The target is a YlbF family regulator from a Lachnospiraceae bacterium, and the chain used here may be only one domain of it.

Target sequence: MSSIQKSTEDLIESVKSGAAYRRYRKCEKALKKYPGLSEKLDKLRGDIYRLYDGSNSEELLENTEELQRMYQEMHKIPEVNAYLEAETELILQVRNIYRRLVGEVGIEPPDM

Starting nanobody, numbered sequentially from its first residue, as is the target: EVQLVESGGGLVQAGGSLRLSCVASGIDISRTLLAWYRQPPGNERDWVATILLKSTGYADSVKGRFTVSRDNAKNTLYLQMNSLEPEDTATYYCWDFRNYIWGQGTLVTVSS

In silico complex, binder last:
């Protein structure tokens, strides 16, 4: 095992032992108690990503108000709000680690 | 780099109005879902409003009093807040659904 592999494993364990990860997992479990809700969020996310990237169909553009209504209705479920917040905070933690790594290494990879 | 910078917060009397701004850089806000969230002192962040293309959505607690809008030429998201109540006291954040990023927040304090 390379020293980079060992350090990566240690970093992963540090993230998984942190508060952001534990909150995310708790919120994820709570969300899964609503049948079909995770699939709805995944579909909504995918549709919004395709709209942003210009890979969308004309159908997506015509359905924008429905996407908005779905987003608004899902927020009436408290577990949705908590899940999205927890997910965002964990992603920000991981993204901060990446940003620090590339900054200290001195590379500027293309935007992903 | 994607950045969101909120401004326009301050102290206002109940019944008053404020307009918040969120200036975006590194993204094209015209085709993404943008949202306002707020975090009351000592509480979790709560969804306030969203905009996707021409479609808008609002939390029940602010409907009729708050209006979200954007200026694509200035790459700026706005939240017009009218008939403010002490319960609206919070740090307000703009959020980009596509990139999972918050701004730094802008504090709104509503006094009686």
């Amino acid at each position: 095992m390379s020293s980079i592999q060992k350090s990566t494993e240690d970093l992963i364990e540090s993230v998984k032992s942190g508060a952001a990860y534990r909150r995310y997992r708790k919120c994820e479990k709570a969300l899964k108690k609503y049948p079909g809700l995770s699939e709805k969020l995944d579909k909504l996310r995918g549709d919004i990503y395709r709209l942003y990237d210009g890979s969308n169909s004309e159908e997506l553009l015509e359905n924008t108000e429905e996407l908005q209504r779905m987003y608004q209705e899902m927020h009436k479920i408290p577990e949705v709000n908590a899940y999205l917040e927890a997910e965002t905070e964990l992603i920000l933690q991981v993204r901060n680690i990446y940003r620090r790594l590339v900054g200290e290494v001195g590379i500027e990879p293309p935007d992903m | 780099e994607v950045q969101l910078v909120e401004s326009g917060g301050g102290l206002v009397q109940a019944g008053g109005s404020l307009r918040l701004s969120c200036v975006a850089s590194g993204i094209d806000i015209s085709r993404t879902l943008l949202a306002w969230y707020r975090q009351p002192p000592g509480n979790e962040r709560d969804w306030v409003a969203t905009i996707l293309l021409k479609s808008t959505g609002y939390a029940d607690s602010v409907k009729g009093r708050f209006t979200v809008s954007r200026d694509n030429a200035k790459n700026t998201l706005y939240l017009q807040m009218n008939s403010l109540e002490p319960e609206d006291t919070a740090t307000y954040y703009c959020w980009d659904f596509r990139n999972y990023i918050w701004g730094q927040g802008t504090l709104v304090t509503v006094s009686s």

Every structure, contact and change in binding described below is computed; none has been measured.

The first variant carries two swaps, Gly57Asn in CDR2 and Tyr100Pro in CDR3. In the starting design, which is the first reference, Gly57 only grazes the target's Gln68 and Gln72. Tyr100 does much more: it hydrogen-bonds to the target's Arg45, packs against Arg45, Glu87 and Ile91, and makes a backbone hydrogen bond to Arg95. The variant comes out far behind in the prediction, and the reference stays. The model finds no dependable placement for it, so there are no new contacts to read. Proline's stiff backbone may not suit this loop, though the two swaps are not separated.

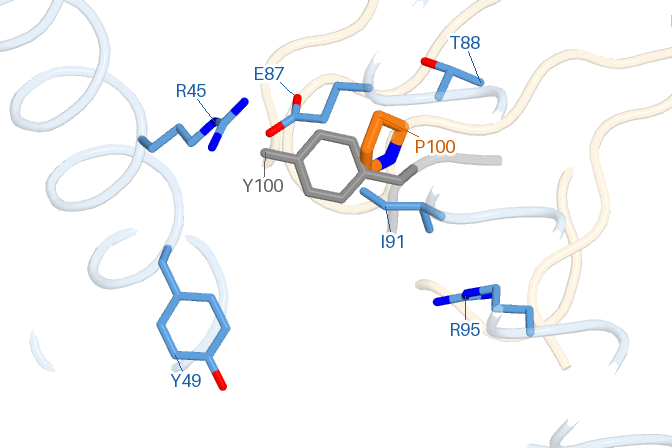
Close-up of Tyr100Pro near the target's Arg45, Glu87, Ile91 and Arg95, with the old side chain gray, the new one orange and the target's residues blue. Here and below, any dashes link polar atoms that lie close in one sampled model; the text follows the consensus of the predictions, so the two can differ.

Next come three swaps on the same reference: Thr56Asp in CDR2, with Tyr100Asp and Ile101Pro in CDR3. Thr56 lightly touches the target's Gln68, Ile101 lightly touches Arg95, and Tyr100 has the contacts just described. This variant also ranks far worse and is dropped. Its pose is too uncertain to interpret. One plausible problem is charge, since Asp100 would bring a negative group towards the target's Glu87, but the other two swaps could matter as much.

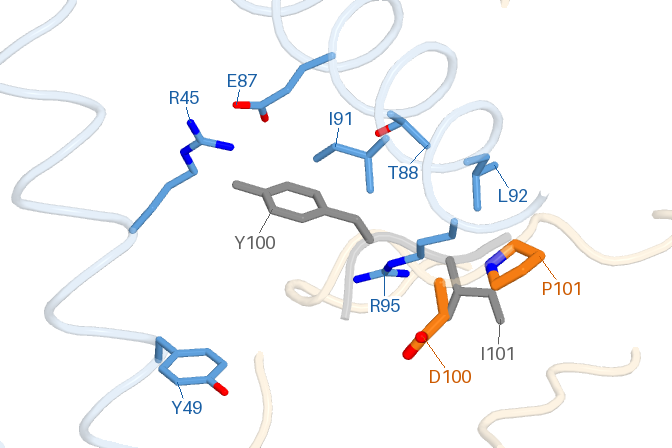
Close-up of Tyr100Asp and Ile101Pro, with the target's Arg45, Glu87, Ile91 and Arg95 among the residues drawn.

The following variant combines Asp28Phe in CDR1 with Leu52Asn and Ser55Val in CDR2. Asp28 is just within reach of the target's Tyr52. Leu52 packs on Leu51, Thr64 and Leu67, while Ser55 packs on Glu65 and Gln68 and makes a backbone hydrogen bond to Gln68. The prediction puts the variant far behind, so the reference is unchanged. No reliable interface remains to inspect. Asn52 probably suits its site poorly, being polar where leucine meets the target's leucines, but the trio hides each swap's share.

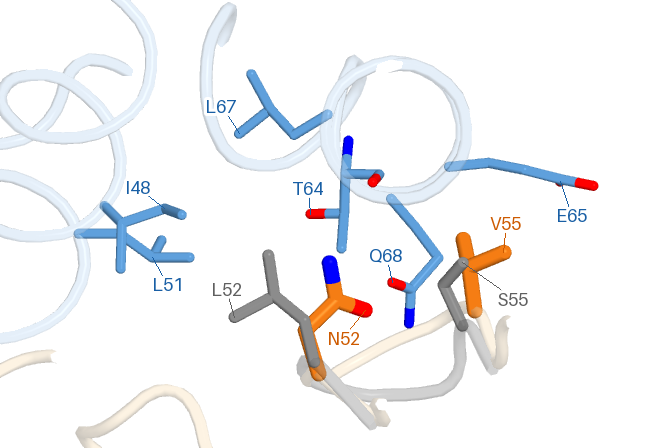
Close-up of Leu52Asn and Ser55Val, the variant laid onto the earlier design's pose, with the target's Leu51, Thr64, Glu65, Leu67 and Gln68 drawn.

Three CDR2 swaps follow: Leu52Met, Ser55Gly and Tyr58Ile. Leu52 and Ser55 start from the contacts above, and Tyr58 gives a backbone hydrogen bond to the target's Gln72. Again the variant ranks far worse, and the reference holds. The model cannot place it with confidence. Met52 is still nonpolar, so lost greasiness at that position is not an obvious cause, and nothing here shows which swap does the harm.

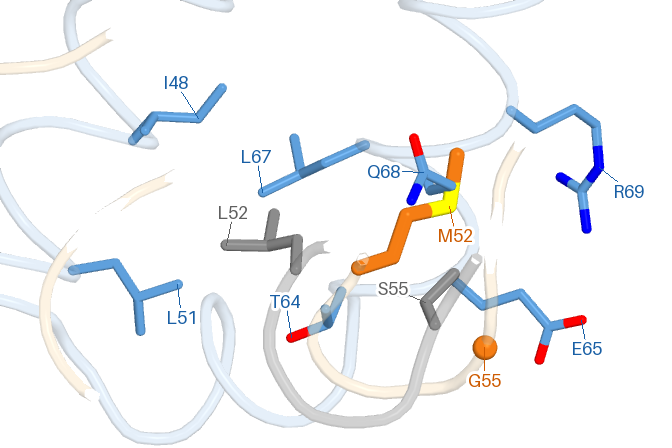
Close-up of Leu52Met and Ser55Gly, the variant laid onto the earlier design's pose, with the target's Leu51, Thr64, Glu65, Leu67 and Gln68 among the residues drawn.

Now a single swap in CDR1, Leu33Met. Leu33 packs on the target's Ile48 and Tyr71. The variant comes out behind in the prediction, by a plain rather than a large margin, and leucine is kept. Met33 packs on the same two target residues, so the contacts do not explain the loss.

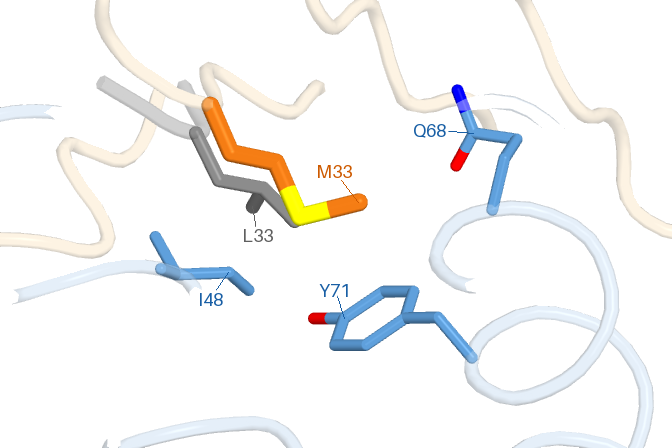
Close-up of Leu33Met, with the target's Ile48, Gln68 and Tyr71 drawn.

The next variant joins Leu33Ala in CDR1, Ser55Asn in CDR2 and Tyr100Ser in CDR3. The old residues are the ones already met: Leu33 on the target's Ile48 and Tyr71, Ser55 beside Glu65 and Gln68, and Tyr100 among Arg45, Glu87, Ile91 and Arg95. This one ranks better, and all three swaps pass into the new reference.

Ala33 now packs on the target's Tyr52. Asn55 keeps the old contacts and adds packing and a hydrogen bond to Thr64, likely because its side chain is longer than serine's and still polar. Ser100 makes only slight contacts. Elsewhere, the binder's Glu1 gains a salt bridge with the target's Arg95, while Arg31 loses its hydrogen bond to the backbone of Leu51. The gain belongs to the trio, not to any one member.

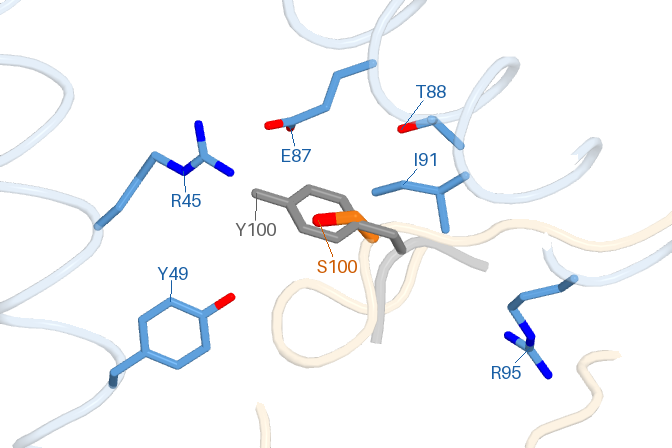
Close-up of Tyr100Ser, with the target's Arg45, Glu87, Ile91 and Arg95 among the residues drawn.

From this reference, a variant pairs Arg31Gly in CDR1 with Ser100Tyr in CDR3, the latter restoring the starting residue. Arg31 now sits lightly against the target's Tyr52, and Ser100 lightly against Arg45, Glu87, Thr88 and Ile91. The pair ranks far worse, so Arg31 and Ser100 remain. No trustworthy pose emerges. Glycine removes the whole charged side chain at 31, which may hurt, but the return of tyrosine at 100 is tested in the same step.

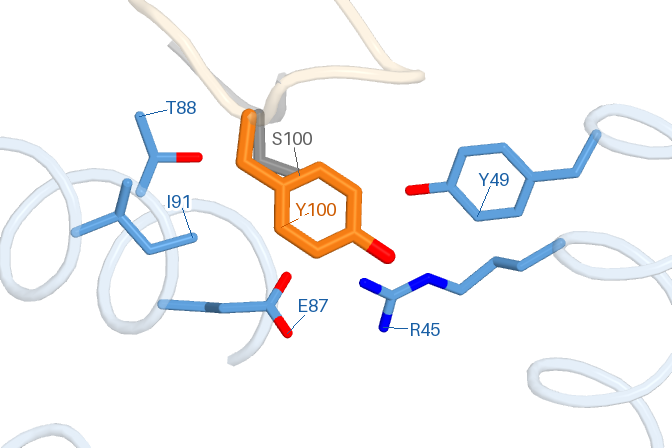
Close-up of Ser100Tyr, the variant laid onto the earlier design's pose, with the target's Arg45, Glu87, Thr88 and Ile91 among the residues drawn.

Leu53Asn, in CDR2, is tried alone. Leu53 packs on the target's Leu51 and Tyr52 and makes a backbone hydrogen bond to Tyr52. The variant falls far behind in the prediction, and Leu53 stays. Its placement is left unresolved. The likely reason is polarity: asparagine is a poor replacement for leucine against a largely nonpolar surface.

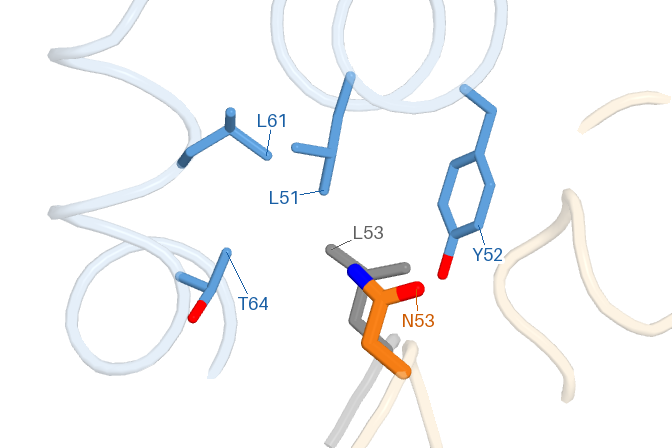
Close-up of Leu53Asn, the variant laid onto the earlier design's pose, with the target's Leu51, Tyr52 and Thr64 among the residues drawn.

Two swaps at lightly used positions come next, Thr56Tyr in CDR2 and Asn99Asp in CDR3. Thr56 brushes the target's Gln68, and Asn99 brushes Ile91. Together they rank better, and both enter the reference.

The new side chains touch little: Tyr56 grazes Gln72, and Asp99 still grazes Ile91. The visible changes lie in CDR1, where Ile27 and Asp28 now pack on the target's Tyr52 and Asp28 adds a backbone hydrogen bond to it, while Ala33 loses its packing there. The direct contacts do not explain the improvement or divide it between the swaps.

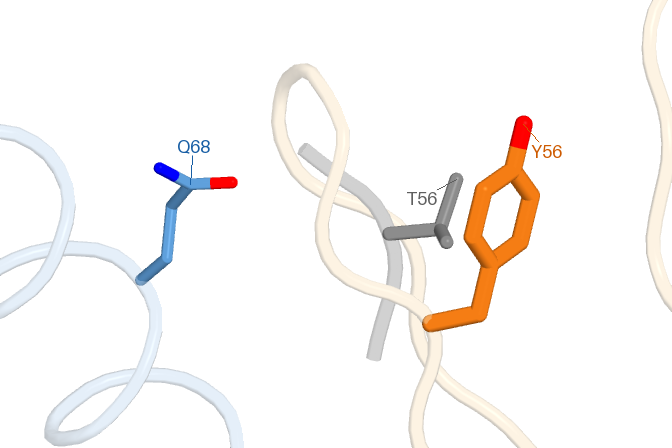
Close-up of Thr56Tyr, with the target's Gln68 drawn.

The next variant has Thr50Met in CDR2 and Asp99Ser in CDR3. Thr50 packs on the target's Tyr71 and His75, and Asp99 has its slight touch on Ile91. The outcome is a large step down, so Thr50 and Asp99 are retained.

Here the model does offer contacts. Met50 packs on Gln68 and Tyr71, and Ser99 makes a backbone hydrogen bond to Arg95. But the pose shifts, and Ile27 and Asp28 lose their contacts with the target's Tyr52. The larger Met50 may be hard to fit, though Asp99Ser could equally contribute.

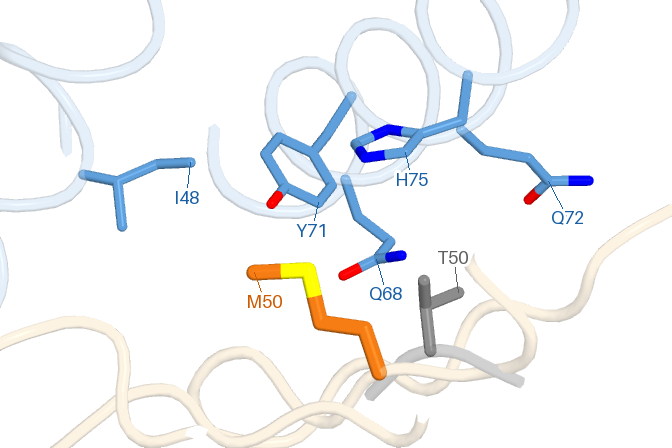
Close-up of Thr50Met, with the target's Gln68, Tyr71 and His75 among the residues drawn.

Leu52Gln tests CDR2 position 52 alone. In the current reference, Leu52 packs on the target's Ile48, Leu67, Gln68 and Tyr71. The variant ranks far worse, and leucine stays. No settled pose comes back. Glutamine's polar end probably fits badly in this mostly nonpolar setting.

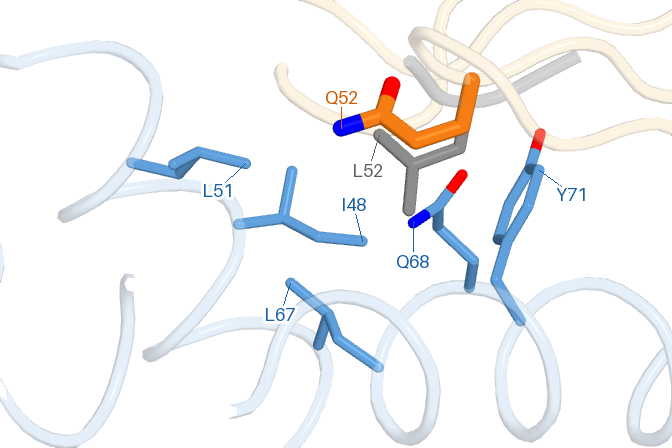
Close-up of Leu52Gln, the variant laid onto the earlier design's pose, with the target's Ile48, Leu67, Gln68 and Tyr71 among the residues drawn.

Ser100His is a lone CDR3 swap. Ser100 now hydrogen-bonds to the target's Glu87. The variant comes out behind, plainly but not drastically, and serine is kept. His100 hydrogen-bonds to Tyr49, packs on Ile91 and makes a backbone hydrogen bond to Arg95. Meanwhile the binder's Glu1 loses its salt bridge with Arg95, and Val2 loses its backbone hydrogen bond there. Histidine's greater bulk may cost more around the site than its own contacts return.

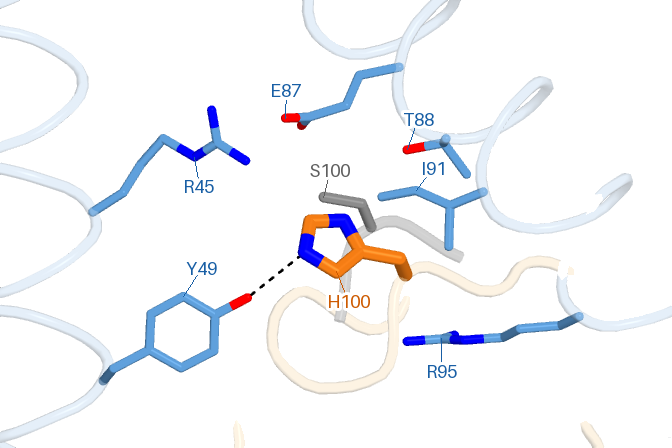
Close-up of Ser100His, with the target's Tyr49, Glu87, Ile91 and Arg95 among the residues drawn.

Then Ile27Val in CDR1 is paired with Tyr56Lys in CDR2. Ile27 packs on the target's Tyr52; Tyr56 barely meets Gln72. The variant ranks level with the reference, so neither swap is adopted. Val27 still packs on Tyr52, and Lys56 still just reaches Gln72, while Asn55 gains a hydrogen bond to Gln72. Valine is nonpolar like isoleucine, which may be why it serves about as well.

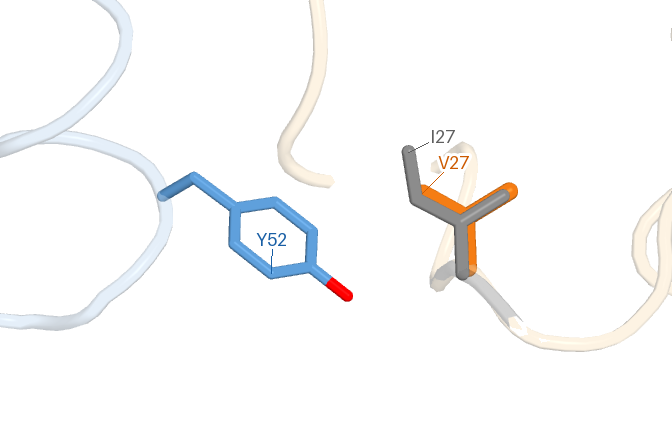
Close-up of Ile27Val, with the target's Tyr52 drawn.

Arg31Ile, in CDR1, is tested by itself. Arg31 packs on the target's Tyr52 and hydrogen-bonds to its backbone. The variant comes out far behind in the prediction, and arginine remains. The model gives no firm pose. Isoleucine keeps some bulk but has neither the charge nor the hydrogen-bonding ability of arginine, a probable cause.

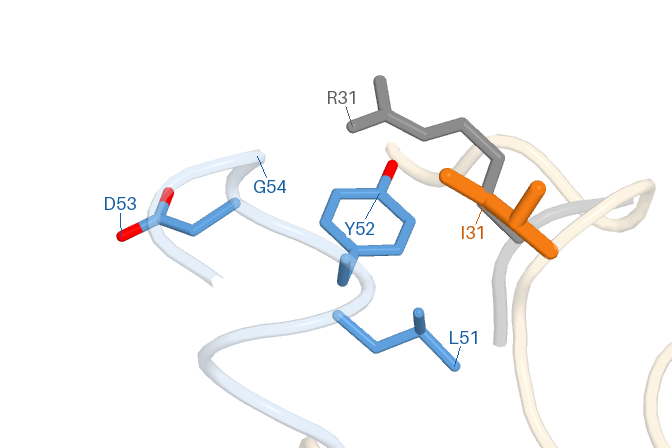
Close-up of Arg31Ile, the variant laid onto the earlier design's pose, with the target's Tyr52 among the residues drawn.

Phe97Tyr changes one CDR3 residue. Phe97 packs on the target's Leu41, Leu44, Arg45, Ile48 and Tyr71. The variant ranks better and becomes the reference. Tyr97 keeps Ile48 and Tyr71, gives up the other three, and both packs on and hydrogen-bonds to His75. Tyrosine stays aromatic while adding a polar hydroxyl, which probably suits this mixed site. Asn55 also gains hydrogen bonds to Thr64, although Ala33 loses its packing on Ile48 and Tyr71.

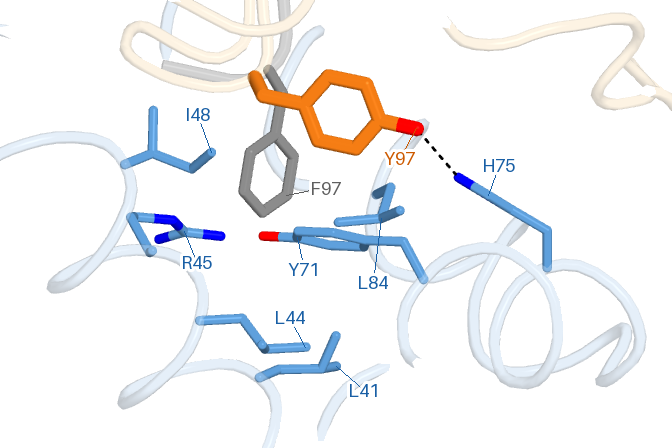
Close-up of Phe97Tyr, with the target's Leu41, Leu44, Arg45, Ile48, Tyr71 and His75 among the residues drawn.

Leu52Met returns, this time alone. Leu52 packs on the target's Ile48, Thr64, Leu67 and Gln68. The variant ranks worse, and Leu52 stays. Met52 keeps all four contacts and adds Leu51, yet the pose shifts: Val2 loses its backbone hydrogen bond to Arg95, and Ile27 and Asp28 lose contacts with Tyr52. Methionine's more flexible chain may be a poorer fit, even with more neighbors.

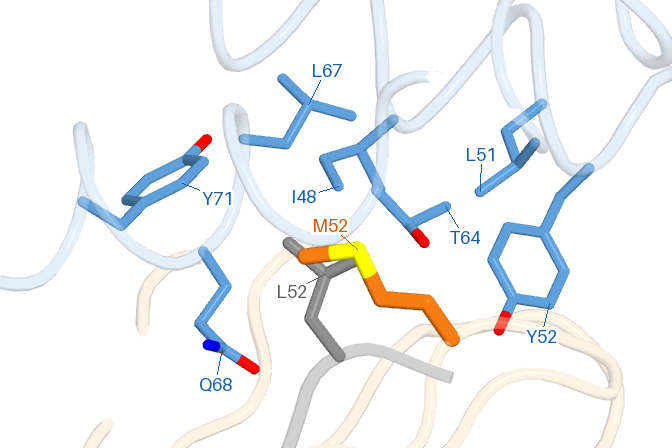
Close-up of Leu52Met, with the target's Ile48, Leu51, Thr64, Leu67 and Gln68 among the residues drawn.

Another variant combines Asp28Glu in CDR1, Asn55Asp in CDR2 and Tyr97Phe in CDR3. Asp28 packs on the target's Tyr52 and makes a backbone hydrogen bond to it. Asn55 hydrogen-bonds to Thr64 and its backbone and packs on Glu65 and Gln68. Tyr97 has the contacts gained above. The trio comes out behind, and all three residues are kept. Glu28 has no steady target contact, and Phe97 loses the hydrogen bond to His75. Asp55 still bonds to Thr64 but sits near Glu65, where like charges probably repel. The shares remain unknown.

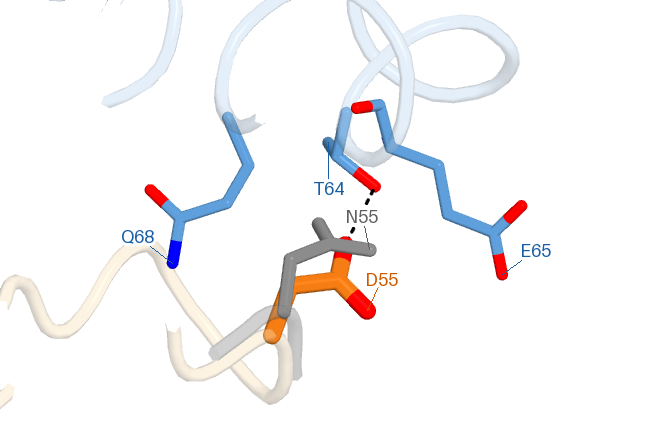
Close-up of Asn55Asp, with the target's Thr64, Glu65 and Gln68 drawn.

The best design overall is therefore the reference set by Phe97Tyr. It carries Leu33Ala, Ser55Asn, Thr56Tyr, Phe97Tyr, Asn99Asp and Tyr100Ser, and ranks far better than the start in the prediction.

Final nanobody: EVQLVESGGGLVQAGGSLRLSCVASGIDISRTALAWYRQPPGNERDWVATILLKNYGYADSVKGRFTVSRDNAKNTLYLQMNSLEPEDTATYYCWDYRDSIWGQGTLVTVSS

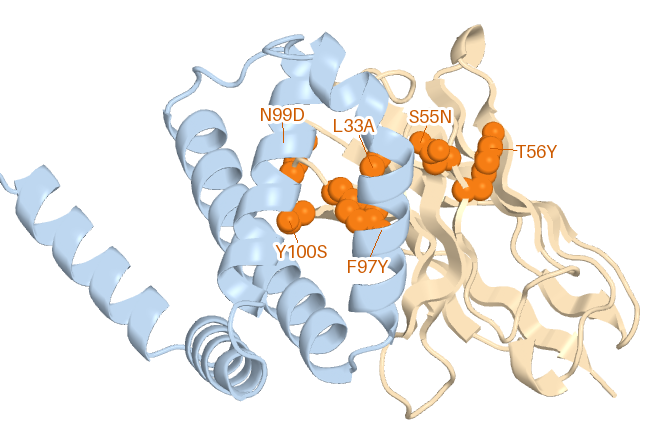
The whole final complex, with the target pale blue, the binder pale orange and the side chains that differ from the start shown as orange spheres.

For this target, the predictions favor a nonpolar CDR2 core with polar contacts around it. Leucine is the best residue tried at 52: glutamine and methionine each lose alone, glutamine by more. Leu53 also looks important, since asparagine there fails badly by itself. In CDR1, Arg31 appears to need its charged, hydrogen-bonding side chain, and a nonpolar residue at 27 suits the target's Tyr52.

At 97, an aromatic ring with a hydroxyl is favored over a plain ring, meeting the target's Ile48, Tyr71 and His75. At 100, small, polar serine outranks histidine in a direct test; its advantage over tyrosine is less certain, because those exchanges came with other swaps. Asn55 offers neutral polarity near Thr64 and Glu65, but it too was only tested in company. Ala33 is acceptable within the winning combination, not proven better than leucine alone. Position 56 seems tolerant, and Asp99 is worth keeping without a clear contact-based reason.

What the predictions advise against is polar replacements at 52 and 53 and loss of arginine at 31. Added negative charge near the target's Glu65 or Glu87 is a more tentative warning. Nor should extra contacts be taken as improvement in themselves: Met52 gains a neighbor and still ranks worse.